Q: What chemical problem does this site pose?

A: The target, an IclR family transcriptional regulator from Pseudomonadota, presents helices with a small nonpolar patch ringed by glutamates. A binder must cover that patch while accommodating the surrounding negative charge. All structures and outcomes here are computed, with no experimental measurement behind them.

Q: We begin with a nanobody, numbered sequentially along its chain.
Target: MATTVPAAARALAVFEVFAREKRELLKSELARLLDLPESSCSDLLSTLHEIGYVARTAGTKRYYPTSRLTNVAAEIAKHDELYAIGKEAAALLSEKTMESCYFGEIDDYEVRLVAAQEGSHRLRYVALEGDHVAIHATSIGKAILAEMDPQTRYRLLRLKPLRALTSNTIVNPEQLEAEIAKQRETGIFSAVDEGREGLSSFAISGRVGDRLVGLSLTGPSDRLKSHEKEYKEALLEVKEAAFGMDNAPKSKGRPRSPARGPRKNASSHS
Starting binder: DVQLVESGGGLVQPGGSLRLSCAASESISRLSMMAWYRQGPGEQRELVAVILGEILTNYADSVKGRFTISRDNAKNMVYLLMSNLRPEDTAVYYCNRYDGDPWGQGTQVTVSS

Structure prediction before any mutation:
Amino acid sequence: MATTVPAAARALAVFEVFAREKRELLKSELARLLDLPESSCSDLLSTLHEIGYVARTAGTKRYYPTSRLTNVAAEIAKHDELYAIGKEAAALLSEKTMESCYFGEIDDYEVRLVAAQEGSHRLRYVALEGDHVAIHATSIGKAILAEMDPQTRYRLLRLKPLRALTSNTIVNPEQLEAEIAKQRETGIFSAVDEGREGLSSFAISGRVGDRLVGLSLTGPSDRLKSHEKEYKEALLEVKEAAFGMDNAPKSKGRPRSPARGPRKNASSHS
Amino acid sequence: DVQLVESGGGLVQPGGSLRLSCAASESISRLSMMAWYRQGPGEQRELVAVILGEILTNYADSVKGRFTISRDNAKNMVYLLMSNLRPEDTAVYYCNRYDGDPWGQGTQVTVSS
Repeated sequence: MATTVPAAARALAVFEVFAREKRELLKSELARLLDLPESSCSDLLSTLHEIGYVARTAGTKRYYPTSRLTNVAAEIAKHDELYAIGKEAAALLSEKTMESCYFGEIDDYEVRLVAAQEGSHRLRYVALEGDHVAIHATSIGKAILAEMDPQTRYRLLRLKPLRALTSNTIVNPEQLEAEIAKQRETGIFSAVDEGREGLSSFAISGRVGDRLVGLSLTGPSDRLKSHEKEYKEALLEVKEAAFGMDNAPKSKGRPRSPARGPRKNASSHS
Repeated sequence: DVQLVESGGGLVQPGGSLRLSCAASESISRLSMMAWYRQGPGEQRELVAVILGEILTNYADSVKGRFTISRDNAKNMVYLLMSNLRPEDTAVYYCNRYDGDPWGQGTQVTVSS
């Protein structure tokens, strides 16, 4: 209790009382239930009302929590779940490709890197969780834009001039929209030397719940070119498990004979 | 060569539950996507659920919310927990790697009143 701030504890206790009582309450009722003088309870409720956490019905003079507390709690819960999914997806993709991988979400006009996994190649790209990257000049940004509501995407790309980060950055909104539409046909998005010379990335996008997200791998342009098919296959595999089974292949065939001896598969050791 | 053996099927009433098991003869890499498929009478085999790593899972729309795929790496097992079963879930269920061949015998699930 030496480090306890009574006002903070009392503010949270108000919500505990409402959760228990399950009805609108008068100030006098709250004061009694909280074991507070009415003047202290009045100050507490006035503060919570001013910052939007409780409402007061004028006709009855009763208080009740607003939806603000519920919304804040839900966003906290979604972020923790989103991080867990994003971290596992980035880690698995990085383990498959040895490249640095990032899981991101739109934040205003940029992509915020929610989860990151540093690759294991000695020459590698590094970005940190919480970093922001340009939405128009990165594969993860293009992937997210492809899933965005078309009207919102249109406005976003035209609100400000698209900054040229390299000589390869697409700065014309119509050209960028056309590239995104073309890349949507495969579901894999790329940026070659567009954010930085010598760096390239491949990305996918989808939804976790109602949250629009992207997953990318990023590395030296020559290495990504050399491993393009392999890296894109890894991205599609993770997309299927993490974001949805859009057009998952169905196997054709008949059940195998049951009593067969050992079989050799054409596979590497793993 | 990894062999996969399905078990746990049976006859169940609508609304019932079953847990299917898939035993692997060798350790299965967490990097390998494992899947459950099913094949109803006269139908093509269809994908039901996938798991990659520990928590990346996805489901066909027809079973979403009713079926749960999981794995136990220590036991080399993959599971399919099926709940609120319906007659249309009647099928032979197969476990495999997502892109894998060959296929085992499967395990029959029959849902009828």

The first variant changes binder Asn58 to Met and Tyr98 to Phe. Asn58, in CDR2, hydrogen-bonds to the backbone of target Glu240, and Tyr98, in CDR3, also bonds to Glu240. What is the predicted effect on binding?

A: Strongly negative, with no reliable pose. Both mutations remove hydrogen-bonding groups, but their effects cannot be separated.

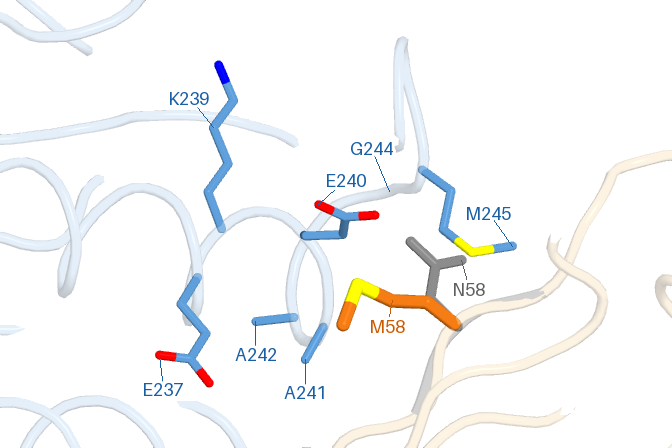
Asn58 to Met on the earlier pose near target Glu240 and Met245, with the old side chain gray, the new orange and the target blue. In every panel, a dashed line is a polar contact in that particular model; the text counts only contacts that most of the models share.

Q: Binder Asp99, in CDR3, has no steady target contact. Is Asp99 to Arg a predicted improvement?

A: Yes, and it becomes the current lead. The pose shifts, yet Arg99 finds no steady partner either. Reversing the charge may suit the acidic surroundings.

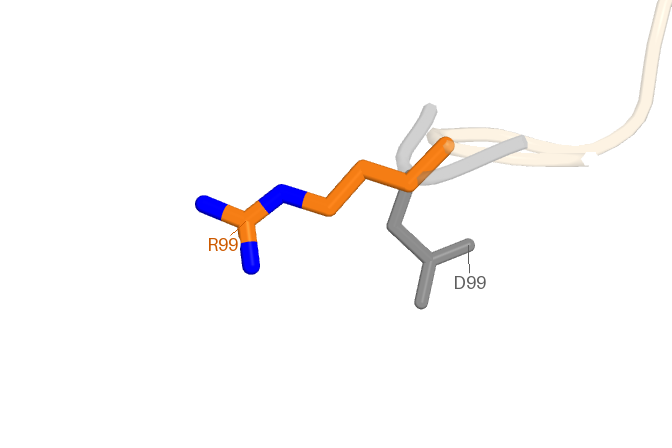
Asp99 to Arg, with no target residue close enough to draw.

Q: In CDR2, Ile55 touches target Ala84 and Glu88, while Leu56 lies against Ile85, Ala89, Leu92 and Ala242, among others. Is predicted binding preserved, improved or reduced by Ile55 to Arg with Leu56 to Lys?

A: Greatly reduced, leaving no dependable pose. The pair probably forces charge onto the nonpolar patch.

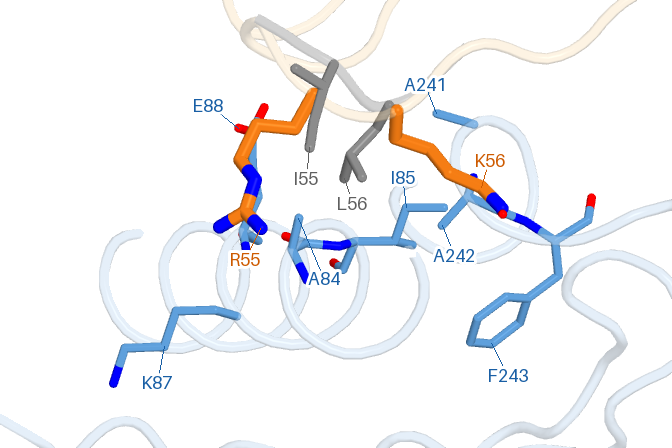
Ile55 to Arg and Leu56 to Lys on the earlier pose, near target Ile85, Glu88 and Ala242.

Q: Leu31, in CDR1, rests on target Glu95 and makes a backbone hydrogen bond to Lys96. True or false: Leu31 to Ile changes predicted binding very little.

A: False; it deteriorates sharply, and no convincing pose emerges. Branching next to the backbone may disturb the loop.

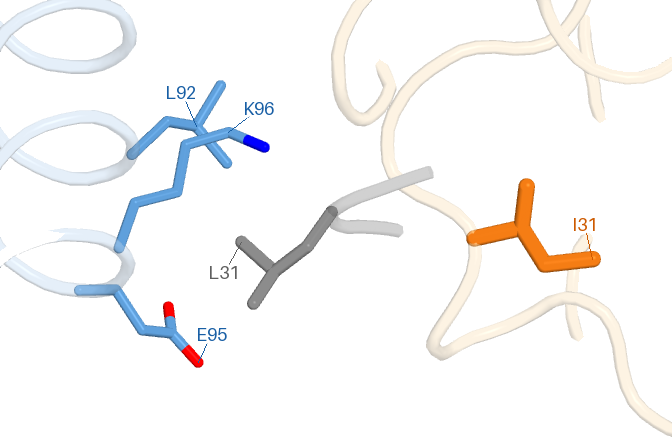
Leu31 to Ile on the earlier pose, near target Glu95 and Lys96.

Q: Leu52, in CDR2, contacts target Leu92, Val238 and Ala241. How would Leu52 to Met change the modelled interaction?

A: It likely wouldn't, so the lead stays. In a shifted pose, Met keeps those contacts and adds target Lys96 and Glu237. A flexible nonpolar chain apparently does the same job.

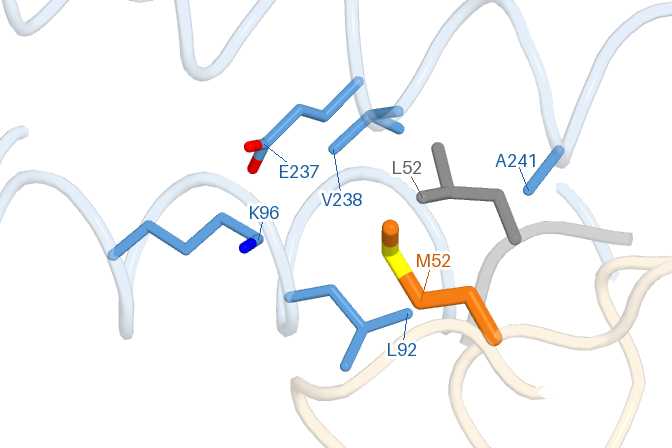
Leu52 to Met among target Leu92, Val238 and Ala241.

Q: Also in CDR2, Val50 touches target Ala241, and Glu54 has a backbone hydrogen bond to target Glu88. What is the expected effect of Val50 to Phe, Leu52 to Val and Glu54 to Lys together?

A: Very negative, with no trustworthy pose. Phe may crowd the patch, or Val may underfill it, but no mutation is isolated.

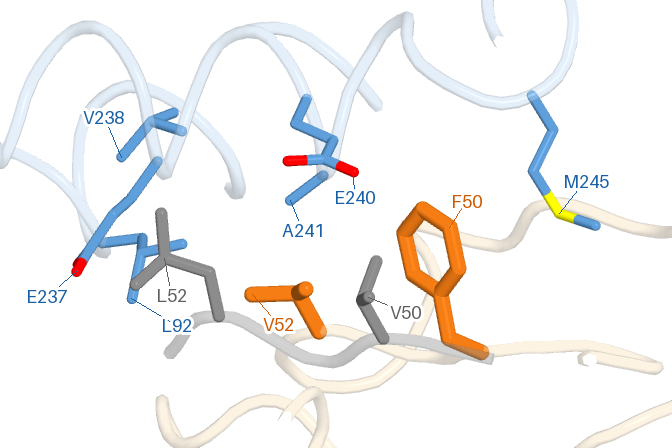
Val50 to Phe and Leu52 to Val near target Leu92, Val238 and Ala241.

Q: Binder Asn58 touches target Ala241 besides bonding to the Glu240 backbone. Does Asn58 to Ile alone improve predicted binding?

A: No, it is a large regression, and the pose becomes uncertain. Like Met earlier, Ile lacks the amide, suggesting that this hydrogen bond matters.

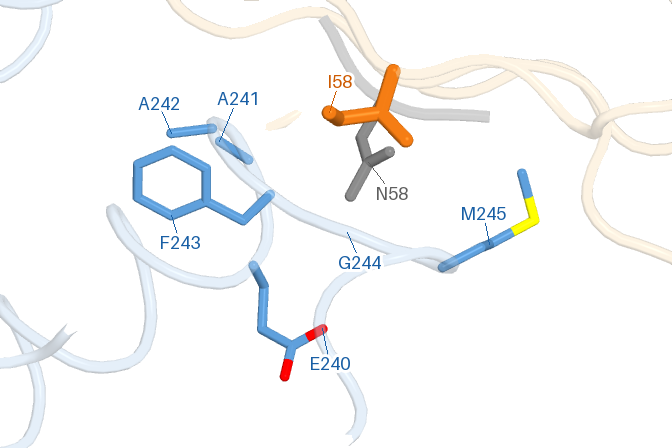
Asn58 to Ile near target Glu240, Ala241 and Gly244.

Q: Met33, in CDR1, lies against target Glu237, Glu240 and Ala241. Does Met33 to Arg preserve, improve or reduce predicted binding?

A: It reduces it greatly. Arg forms a salt bridge with Glu240, but the pose shifts and binder Leu56 loses target Ala241. The ion pair may come at the expense of nonpolar packing.

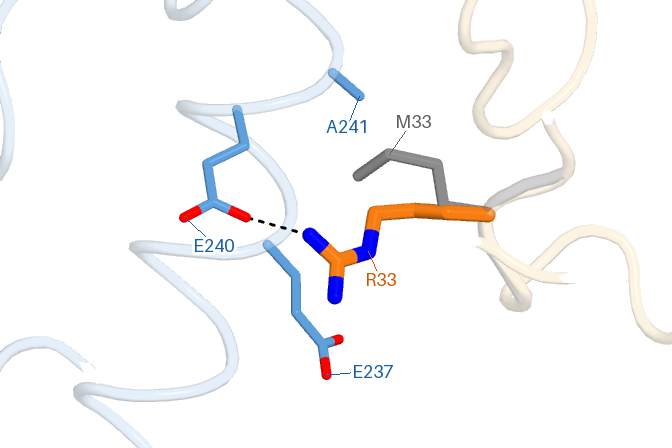
Met33 to Arg near target Glu237, Glu240 and Ala241, with the old binder laid onto the new pose.

Q: Binder Ile55 touches target Ala84 and makes a backbone hydrogen bond to Glu88. True or false: Ile55 to Leu hardly alters predicted binding.

A: True, and the lead is unchanged. Leu keeps those contacts, although binder Leu56 slips off target Ile85 and Ala242. Either nonpolar isomer seems adequate.

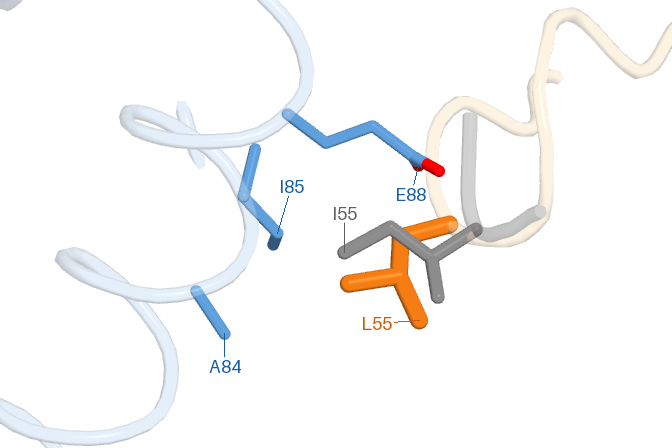
Ile55 to Leu beside target Ala84, Ile85 and Glu88.

Q: Arg30, in CDR1, forms a salt bridge with target Glu95. How would Arg30 to Phe change the modelled interaction?

A: It would weaken it. Phe settles on target Leu92, and the shift brings framework Asp61 near target Asp246. The new packing apparently cannot replace the salt bridge.

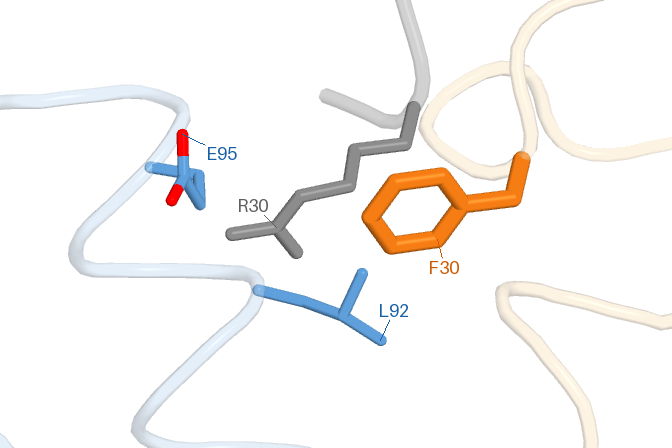
Arg30 to Phe near target Leu92 and Glu95.

Q: Back at binder Leu31, which touches target Glu95, what is the predicted effect of Leu31 to Asp?

A: Negative. Asp keeps the backbone bond to target Lys96 and packs against that residue, but its charge sits near Glu95, probably causing repulsion.

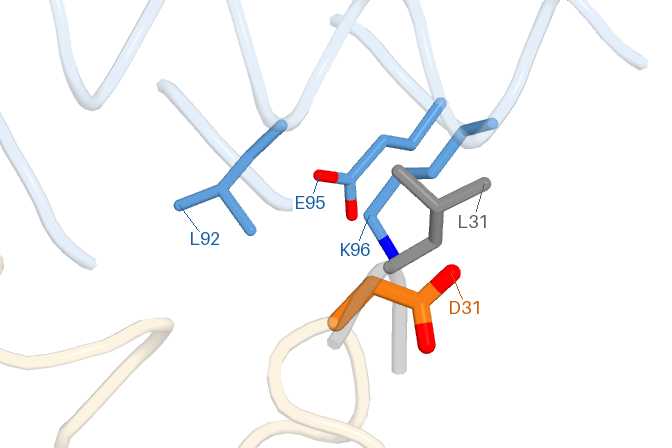
Leu31 to Asp beside target Glu95 and Lys96.

Q: Binder Arg30 pairs with target Glu95, Leu52 covers the nonpolar patch, and Tyr98 rests on target Glu240. Do Arg30 to Leu, Leu52 to Trp and Tyr98 to Asn improve predicted binding?

A: No, they make it far worse, with no credible pose. The missing salt bridge and the bulk of Trp are both plausible causes.

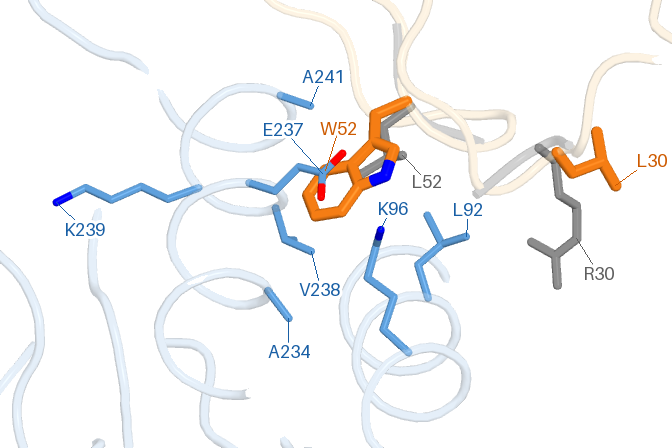
Arg30 to Leu and Leu52 to Trp on the earlier pose, near target Leu92, Lys96 and Val238.

Q: Binder Met33 and Tyr98 both touch target Glu240, while Asp101, in CDR3, has no steady contact. Is predicted binding preserved, improved or reduced by Met33 to Tyr, Tyr98 to Gly and Asp101 to Gly?

A: Improved, making this the current lead. Tyr33 packs against target Glu237 and hydrogen-bonds to Glu240; Gly98 only grazes Glu237, and Gly101 has no steady partner. Binder Arg99 now forms a salt bridge with target Glu233 and touches Leu236. The glycines may let CDR3 settle differently, but the credit belongs to the set.

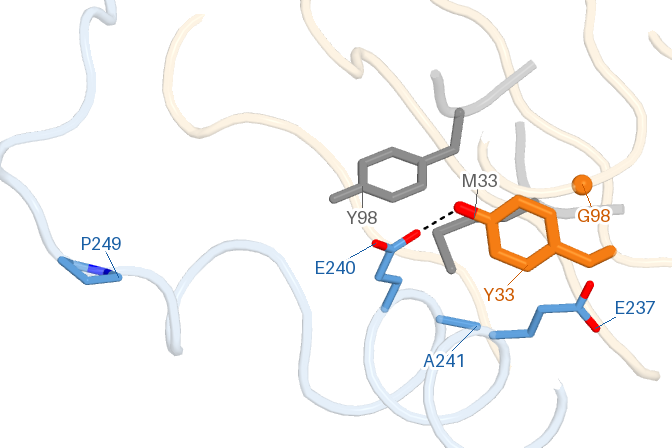
Met33 to Tyr and Tyr98 to Gly near target Glu237 and Glu240.

Q: Binder Leu31 still contacts target Glu95 and Lys96. True or false: Leu31 to Asn changes predicted binding very little.

A: True, so the lead stands. Asn keeps the backbone bond to Lys96. Binder Arg30 gains a salt bridge with target Glu88, while Ile55 loses its bond there. Asn avoids both Asp's charge and Ile's early branching, which may explain the tolerance.

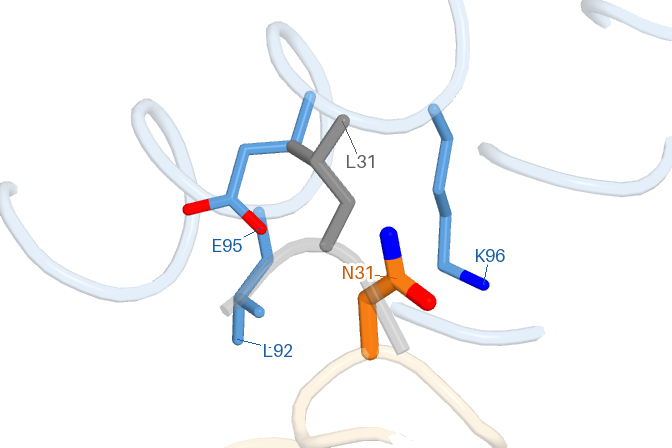
Leu31 to Asn beside target Glu95 and Lys96.

Q: How would Arg30 to Ser, at the binder's salt bridge to target Glu95, change the modelled interaction?

A: It would weaken it. Ser merely brushes target Leu92. With both small and large replacements faring worse, the charge is probably what counts.

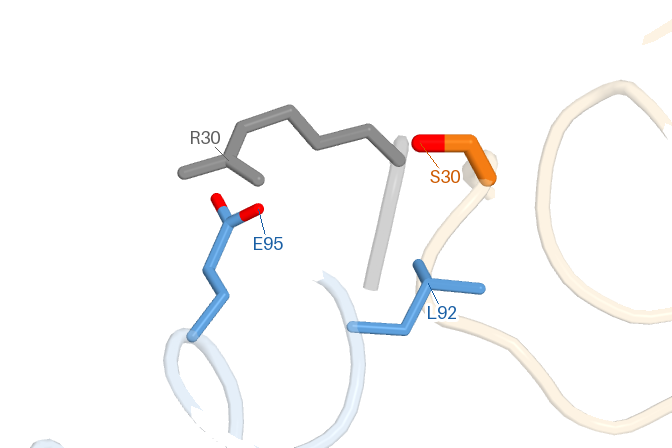
Arg30 to Ser near target Leu92 and Glu95.

Q: Ser32, in CDR1, has no steady contact, and Thr57, in CDR2, only skims target Ala241. What is the predicted effect of Ser32 to Asp with Thr57 to Ile?

A: Positive, and the variant takes the lead. The pose shifts, but neither position gains a contact, so the contacts do not explain the result.

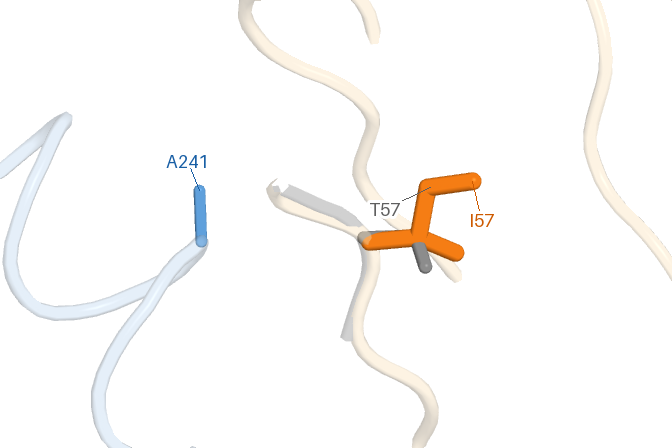
Thr57 to Ile near target Ala241.

Q: Which design is best overall?

A: That one, predicted to bind far better than the start. It carries Ser32 to Asp, Met33 to Tyr, Thr57 to Ile, Tyr98 to Gly, Asp99 to Arg and Asp101 to Gly.
Final binder: DVQLVESGGGLVQPGGSLRLSCAASESISRLDYMAWYRQGPGEQRELVAVILGEILINYADSVKGRFTISRDNAKNMVYLLMSNLRPEDTAVYYCNRGRGGPWGQGTQVTVSS

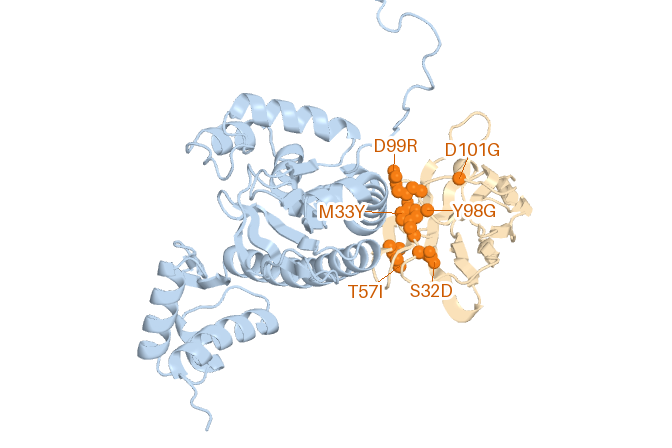
The final complex, with the target pale blue, the binder pale orange and changed side chains as orange spheres.

Q: What does this target want from a binder?

A: The predictions favor medium-sized nonpolar side chains at binder positions 50, 52, 55 and 56, covering target Ile85, Leu92, Val238 and Ala241. Around them, they favor polar partners: Arg30 for target Glu95, Asn58 for the Glu240 backbone, Tyr33 for Glu240, and Arg99, which ends up bridging Glu233 and Glu240. Leu or Asn suits position 31.

They disfavor Ile or Asp at 31, losing Arg30 or Asn58, and, on evidence from combined mutations only, charge or extra bulk on the nonpolar patch. Positive charge needs the right place even on this acidic surface: Arg improves predicted binding at 99 but greatly reduces it at 33.